# Fitting a nanobody to a DUF3846 protein

A surface that mixes charged and greasy side chains poses a chemical problem. Covering the greasy parts is favorable, but covering a charge strips away its water, a cost the binder must repay with a suitable partner. This site on a DUF3846 domain-containing protein from Actinomycetes is such a surface.

Target sequence: MVRGIVIPAAGEEPLEERDFAELEDYQSAVGGWIEAVDIPSIGVTVYVNEEGLLRQLSFNSRATFLWWHEVPEVRQKAMLVGDAVVVGLPDRRDESTDVPLDIADRFTKRADWRVEIRRLGDSEWYGDDTTYRDYFEALVWAMITVSRWEVVDAARITSANPNQDVTC

Starting nanobody: EVQLVESGGGLVQPGGSLRLSCAASGFNFEFSRMSWVRQAPGKGLEWVATIRPFTNATDYVDSVKGRFTISRDNAKKSLYLQMNSLRAEDTAVYYCAKVNDLGRDYKYRGQGTLVTVSS

Structure prediction before any mutation:
């Protein structure tokens, strides 16, 4: 039994925490055979439909921009389509593990997230008072901004609530 | 179309070394988790080693730890397995695999390369 999160491609549909016991559970969630996408920086693997592009499944902005934010090597080189399943990185024998608790909380708990950007050649981070209740709302906006504006070198998503900034 | 072609197998004495190679095409090799699996005569597939994309983090079955080294070259789209201190029980057909699903059946693998360890 593995605890995971479904990220629906439809942006208005909420993320869903779900348990996965068998390969069929993953396949049912993505609507077909699965393909693995590792995101080591946050300790997760994302599963998507391996024929998603061929079948013209809908763009999954939340899953795609998570991947781009955490793995800059893939930014603008590939996309994720269709419903996505997030679990922990596999163990030694390629068996799935639970999604890390802190990652599940980040993705599913309401908070006040802010987006800050840094321009090329600048050491300062700039943002305004805009906050986003949902981590993915902030993330999607951050990645669109980085992609749209060549003068933007980086983006980070920080909690407007007290504890600390997260640069990623 | 995923294509994987293994090479480098052969006959070797116990204690010897071999290096296996796998040429990959038809998929984004640099984004993929890759494994070596093997099949001894009359037995099922056994997982040997995995290398993850980006970090190149590796894992090995206990029986080969310290003797085998998995590596990759993304520019050449190639996967390697350096096998040292070979033993008779390492005799098997070795397959290069692209890991898409929970490691259940390794459906994307090549035709394999035979390694025979014998006196």
């Amino acid at each position: 039994m593995v605890r995971g999160i479904v990220i629906p491609a439809a942006g208005e549909e909420p993320l869903e925490e779900r348990d996965f016991a068998e390969l069929e559970d993953y396949q049912s969630a993505v609507g077909g055979w699965i393909e693995a996408v590792d995101i080591p920086s946050i300790g997760v693997t994302v599963y998507v439909n391996e024929e998603g592009l061929l079948r013209q499944l809908s763009f999954n902005s939340r899953a795609t921009f998570l991947w781009w934010h955490e793995v800059p090597e893939v930014r603008q080189k590939a996309m994720l389509v269709g419903d996505a399943v997030v679990v922990g990185l596999p163990d030694r024998r390629d068996e799935s593990t639970d999604v890390p608790l802190d990652i599940a909380d980040r993705f599913t708990k309401r908070a006040d997230w802010r987006v800050e950007i840094r321009r090329l050649g600048d050491s300062e981070w700039y943002g305004d008072d805009t906050t986003y209740r949902d981590y993915f709302e902030a993330l999607v906006w951050a990645m669109i901004t980085v992609s749209r504006w060549e003068v933007v070198d980086a983006a980070r998503i920080t909690s407007a609530n007290p504890n600390q900034d997260v640069t990623c | 179309e995923v294509q994987l072609v293994e090479s480098g197998g052969g006959l070797v004495q116990p204690g010897g070394s071999l290096r296996l190679s796998c040429a990959a095409s038809g998929f984004n090799f640099e984004f993929s988790r890759m494994s070596w699996v093997r099949q001894a005569p009359g037995k099922g597939l056994e997982w040997v080693a995995t290398i993850r994309p980006f970090t190149n983090a590796t894992d090995y079955v206990d029986s080969v730890k310290g003797r085998f080294t998995i590596s990759r070259d993304n520019a050449k789209k190639s996967l390697y397995l350096q096998m040292n201190s070979l033993r008779a029980e390492d005799t098997a057909v070795y397959y290069c695999a692209k890991v898409n699903d929970l490691g259940r059946d390794y459906k994307y693998r090549g035709q394999g390369t035979l390694v025979t360890v014998s006196s």

All structures and binding effects here are computed, not measured. Residues are numbered sequentially along each chain, without an antibody numbering scheme. Each design makes one change to the best design so far and is compared with it.

## 1. Asn100Phe

Asn100Phe, in CDR3, is predicted to be strongly deleterious. Asn100 lies against the target's Glu35 and hydrogen-bonds to its Glu50, whereas the variant cannot be placed reliably. A bulky nonpolar ring is probably a poor neighbor for these acids.

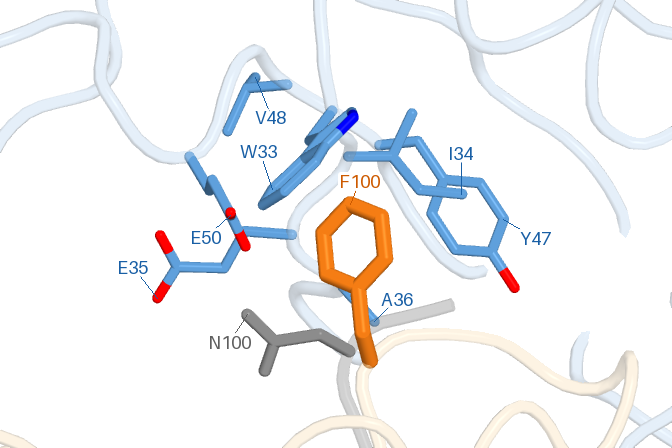
Asn100Phe overlaid on the earlier design's pose, with the old side chain gray, the new one orange, and target residues including Glu35 and Glu50 blue. Here and below, any dashes link polar atoms that lie close in one sampled model; only those that persist from model to model count as bonds in the text.

## 2. Phe54Tyr

With Phe54Tyr, in CDR2, the modelled interface improves. The ring still touches the target's Val71 and Val74, takes over its Pro40 from the binder's Thr55, and hydrogen-bonds to target Trp67. The hydroxyl seems to add a polar bond without sacrificing packing. This change is carried forward.

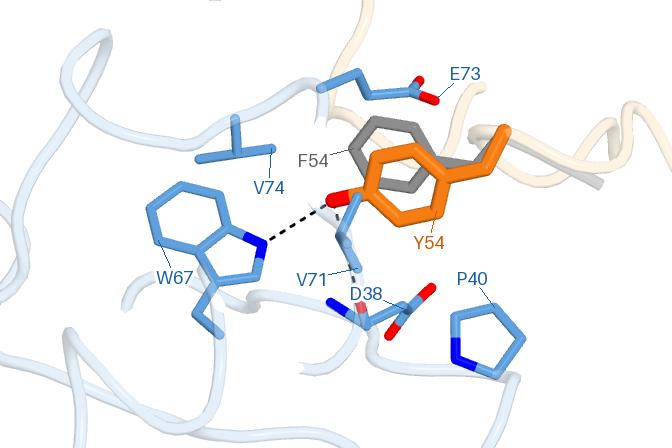
Phe54Tyr among the target's Pro40, Trp67, Val71 and Val74.

## 3. Phe31Met

Phe31Met, in CDR1, is predicted to diminish binding. Methionine keeps the contacts with the target's Trp67 and Val74 and even reaches its Ala78. A rigid, flat ring may simply suit this patch better than a flexible chain, and Phe31 stays.

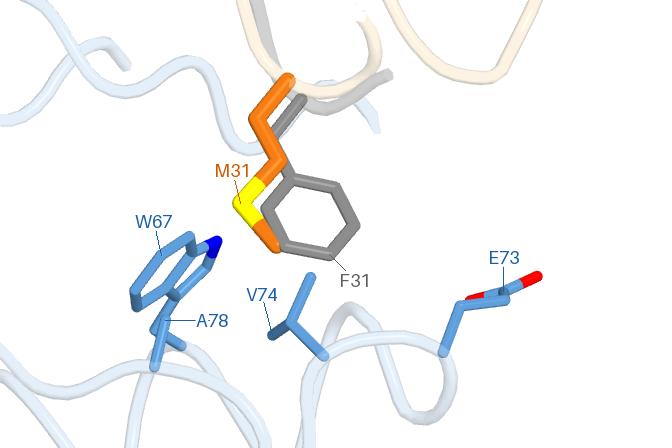
Phe31Met beside the target's Trp67, Val74 and Ala78.

## 4. Arg33Asn

Arg33Asn, also in CDR1, is expected to diminish binding sharply. Arg33 forms a salt bridge with the target's Asp38 and rests on its Pro90. With asparagine, no dependable binding arrangement emerges, plausibly because both charge and reach are gone.

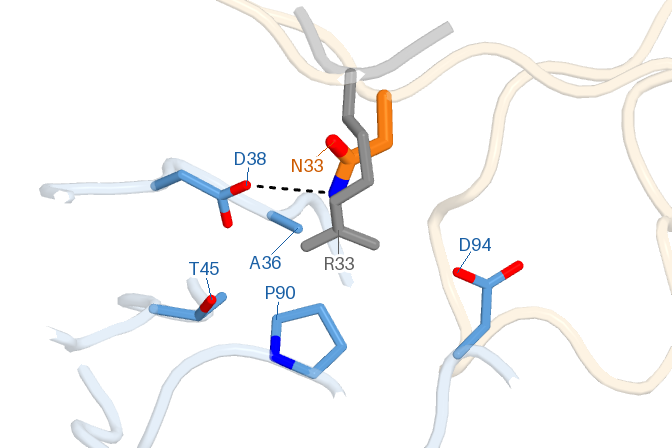
Arg33Asn near the target's Asp38 and Pro90.

## 5. Asp59Ser

Asp59Ser, in CDR2, is predicted to be neutral. Either side chain touches the target's Arg92. Elsewhere, gains and losses may cancel: binder Phe31 reaches target Lys77, for example, while binder Tyr106 loses its hydrogen bond to target Asp94. Asp59 is retained.

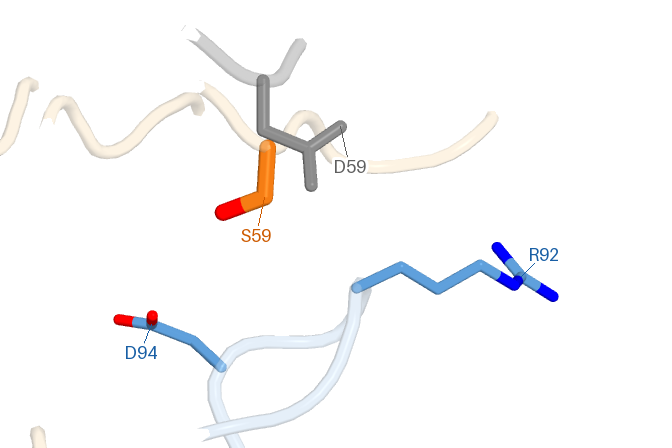
Asp59Ser with the target's Arg92 and Asp94.

## 6. Arg33Gln

The prediction for Arg33Gln is strongly deleterious, and the complex has no trustworthy geometry. Glutamine is longer than asparagine but still uncharged, so it presumably cannot replace the salt bridge to the target's Asp38.

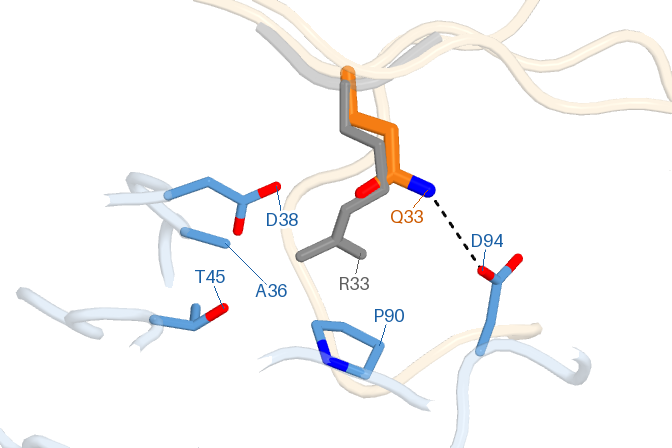
Arg33Gln beside the target's Asp38, Thr45 and Pro90.

## 7. Arg33Lys

Arg33Lys is predicted to diminish binding greatly. Lysine preserves the positive charge, yet the nanobody's placement becomes uncertain. This suggests that the site around the target's Asp38 and Pro90 also needs arginine's reach or its flat guanidinium group, which can donate several hydrogen bonds.

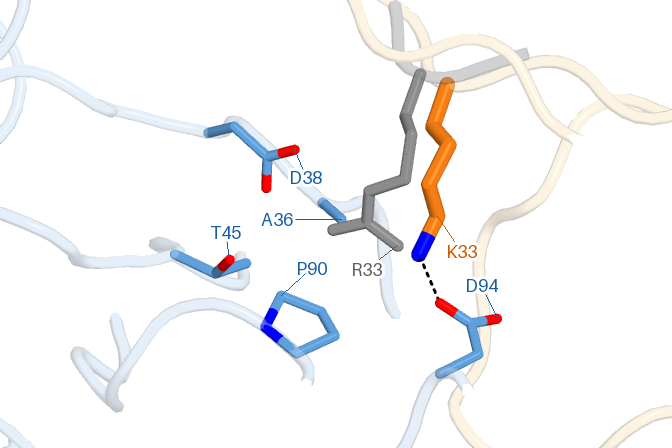
Arg33Lys near the target's Asp38, Pro90 and Asp94.

## 8. Leu102Met

Leu102Met, in CDR3, leaves predicted binding about the same. Both side chains nestle against the target's Leu23, Tyr26, Ile34 and Tyr47. This hydrophobic pocket appears to accept either of these similarly sized residues, and Leu102 stays.

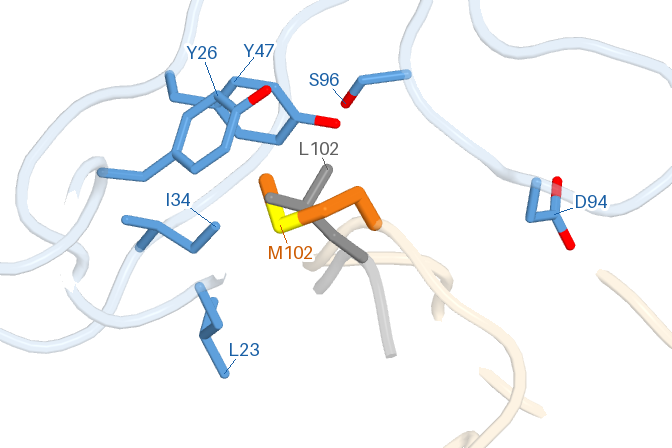
Leu102Met among the target's Leu23, Tyr26, Ile34 and Tyr47.

## 9. Arg104Lys

The computed effect of Arg104Lys, in CDR3, is neutral. Arginine sits near a like charge, the target's Arg93, while lysine only grazes target Glu95. Neither appears to contribute much in this setting, and the change is not kept.

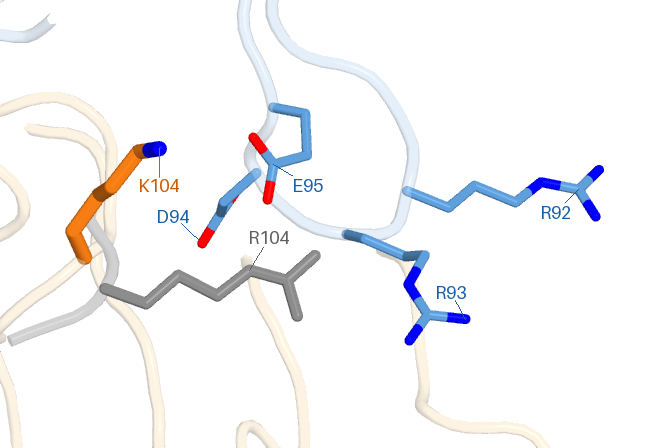
Arg104Lys alongside the target's Arg93 and Glu95.

## 10. Lys107Arg

Lys107Arg, in CDR3, is predicted to boost binding substantially. Arginine preserves the packing against the target's Trp33 and the salt bridge to its Glu50, and adds a hydrogen bond to the backbone of its Ile34. The broader guanidinium probably serves these partners at once.

Elsewhere, binder Phe31 gains target Lys77 and Ala78, and binder Arg52 pairs with target Asp38, though binder Leu102 loses target Ile34. This becomes the best design so far.

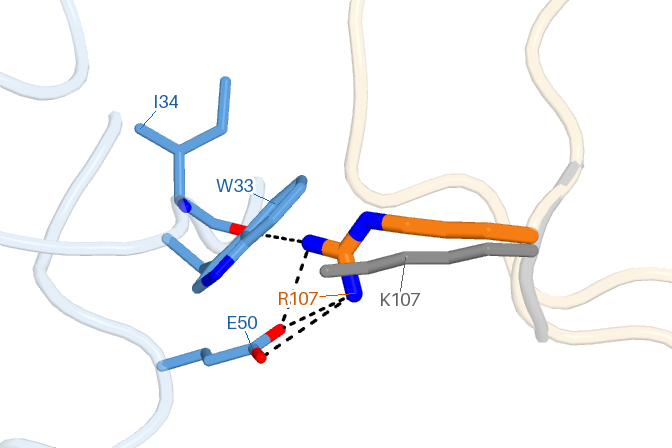
Lys107Arg with the target's Trp33, Ile34 and Glu50.

## 11. Arg33Tyr

Arg33Tyr is predicted to be highly deleterious. In the best design so far, Arg33 forms salt bridges with the target's Asp38 and Asp94, hydrogen-bonds to its Thr45 and touches its Pro90. The tyrosine variant finds no convincing fit, likely because a neutral ring cannot satisfy those acids.

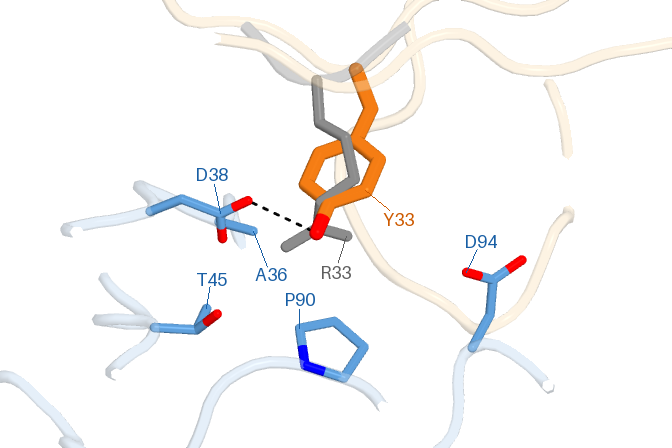
Arg33Tyr among the target's Asp38, Thr45, Pro90 and Asp94.

## 12. Arg33Asn

When Arg33Asn is made with Arg107 in place, the modelled interface deteriorates severely. Asparagine hydrogen-bonds to the target's Asp38 but forfeits arginine's salt bridges. The binder's Tyr60 and Asp62 also release target Arg92, and binder Gly103 loses a backbone bond to target Asp94, suggesting that Arg33 helps hold this target loop.

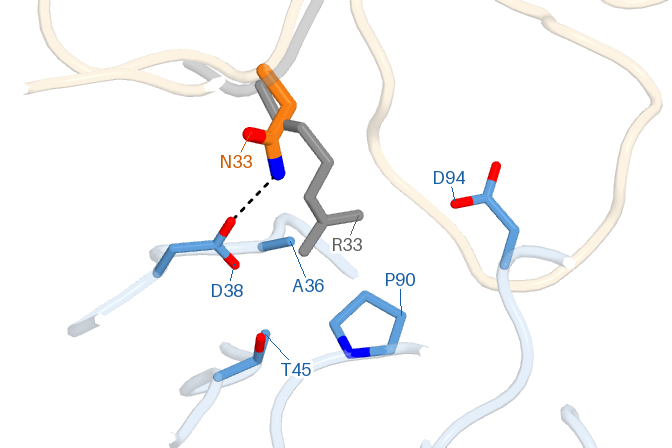
Arg33Asn with the target's Asp38, Thr45 and Asp94.

## 13. Arg52Trp

Arg52Trp, in CDR2, is predicted to be beneficial. It trades a salt bridge with the target's Asp38 for packing against that residue and target Pro90. Since the binder's Arg33 already pairs with this acid, a broad ring may be worth more than another charge. The change is carried forward.

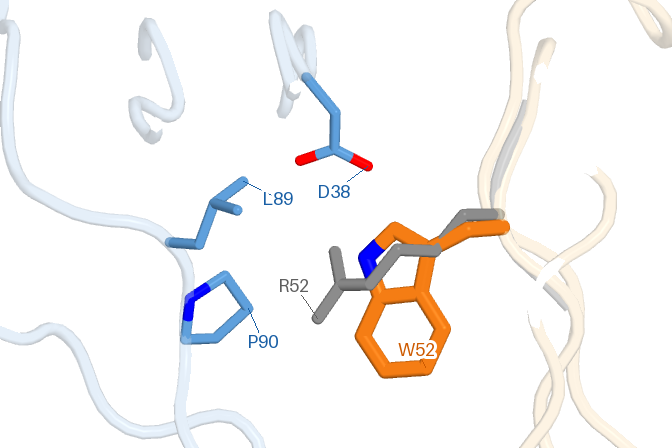
Arg52Trp beside the target's Asp38, Leu89 and Pro90.

## 14. Leu102Phe

Leu102Phe is expected to boost binding. Phenylalanine keeps the target's Leu23, Tyr26 and Tyr47, recovers its Ile34 and reaches its Ser96, apparently filling the pocket more fully than leucine or methionine. New backbone hydrogen bonds link binder Asn100 to target Ala36 and binder Gly103 to target Asp94, although binder Tyr106 loses its bond to that aspartate. This is now the best design so far.

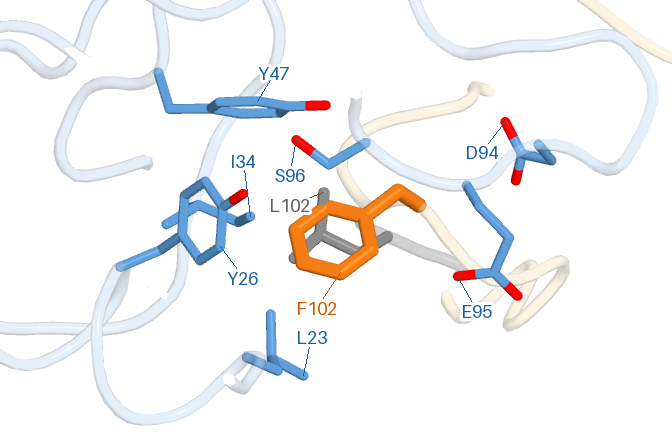
Leu102Phe among the target's Leu23, Tyr26, Ile34, Tyr47 and Ser96.

## 15. Tyr106Trp

Predicted binding is essentially unchanged by Tyr106Trp, in CDR3. Tyrosine now only brushes the target's Asp94, and tryptophan makes no lasting contact. The larger ring seems to have nothing to grip, so Tyr106 stays.

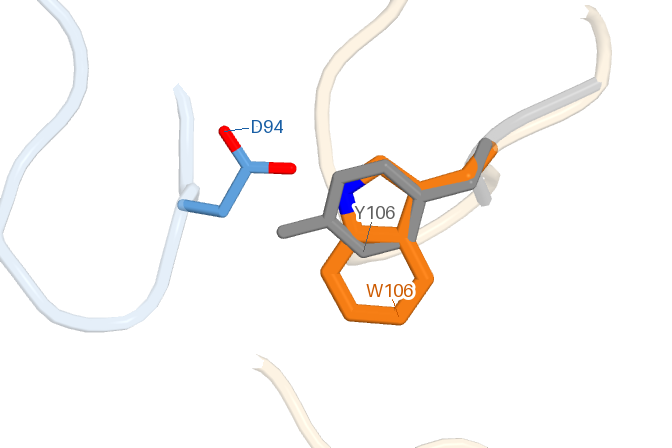
Tyr106Trp near the target's Asp94.

## 16. Gly103His

With Gly103His, in CDR3, the modelled interface deteriorates. Glycine hydrogen-bonds through its backbone to the target's Asp94, which histidine scarcely touches. A side chain probably prevents that close approach, and a new salt bridge from binder Arg104 to the same aspartate does not appear to compensate. Gly103 is retained.

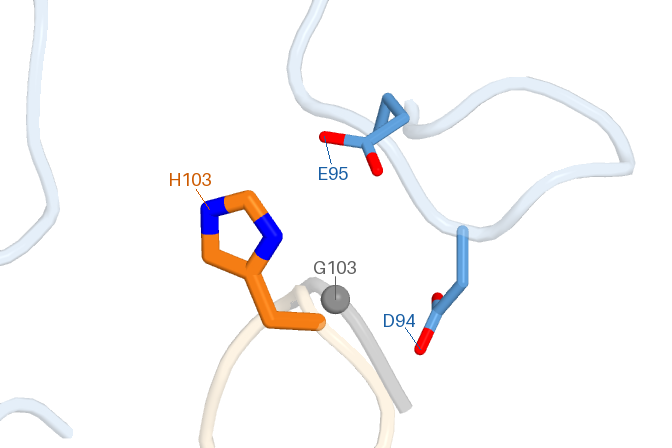
Gly103His beside the target's Asp94 and Glu95.

## 17. Tyr54Leu

Tyr54Leu is predicted to be strongly deleterious. Leucine still touches the target's Pro40 and Val71, but loses its Glu73 and Val74, along with hydrogen bonds to its Trp67 and Asp38 backbone. Hydrophobicity alone seems insufficient where tyrosine supplies both a long ring and a polar tip.

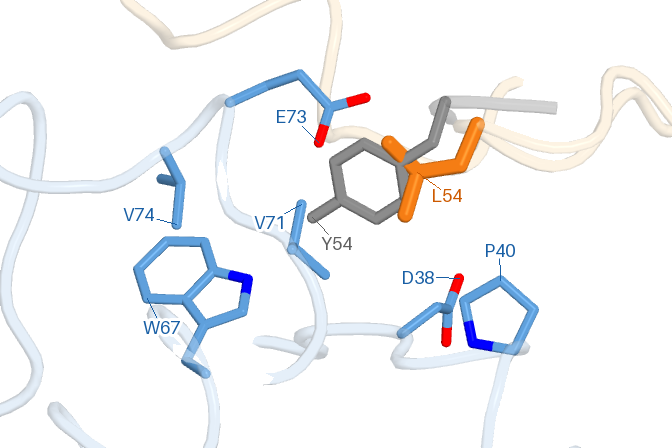
Tyr54Leu among the target's Asp38, Pro40, Trp67, Val71, Glu73 and Val74.

## What this target wants from a binder

The best design overall is Arg52Trp/Phe54Tyr/Leu102Phe/Lys107Arg. It is predicted to bind far better than the starting nanobody, with a confidently modelled interface.

Final sequence: EVQLVESGGGLVQPGGSLRLSCAASGFNFEFSRMSWVRQAPGKGLEWVATIWPYTNATDYVDSVKGRFTISRDNAKKSLYLQMNSLRAEDTAVYYCAKVNDFGRDYRYRGQGTLVTVSS

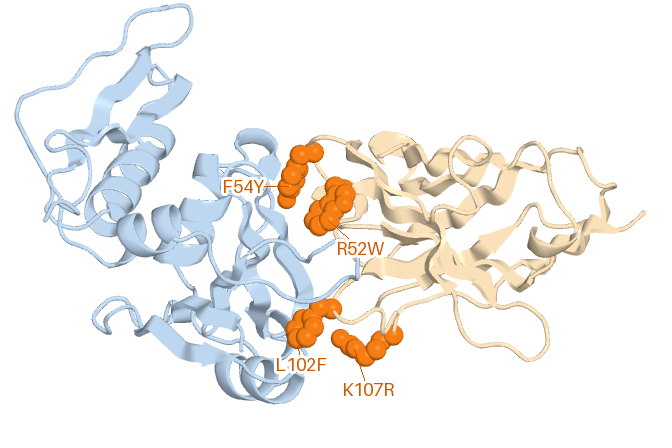
The final complex, with the target pale blue, the binder pale orange and the side chains that differ from the start as orange spheres.

The predictions favor arginines at the target's acids: binder Arg33 for target Asp38 and Asp94, and binder Arg107 for target Glu50 and the nearby backbone. Lysine fares far worse at both positions, so matching charge appears to be only part of the job.

They also favor aromatic packing. The binder's Phe31 lies on the patch around target Trp67 and Val74, its Trp52 covers target Leu89 and Pro90, and its Phe102 fills the pocket lined by target Tyr26 and Tyr47. At binder position 54, tyrosine combines packing with hydrogen bonding.

On the binder, the predictions argue against replacing Arg33, putting a large greasy ring in place of the polar Asn100, adding bulk at Gly103, or trading the rings at 31 and 54 for nonaromatic chains. Its positions 59, 104 and 106 tolerate the changes tried, with no predicted gain.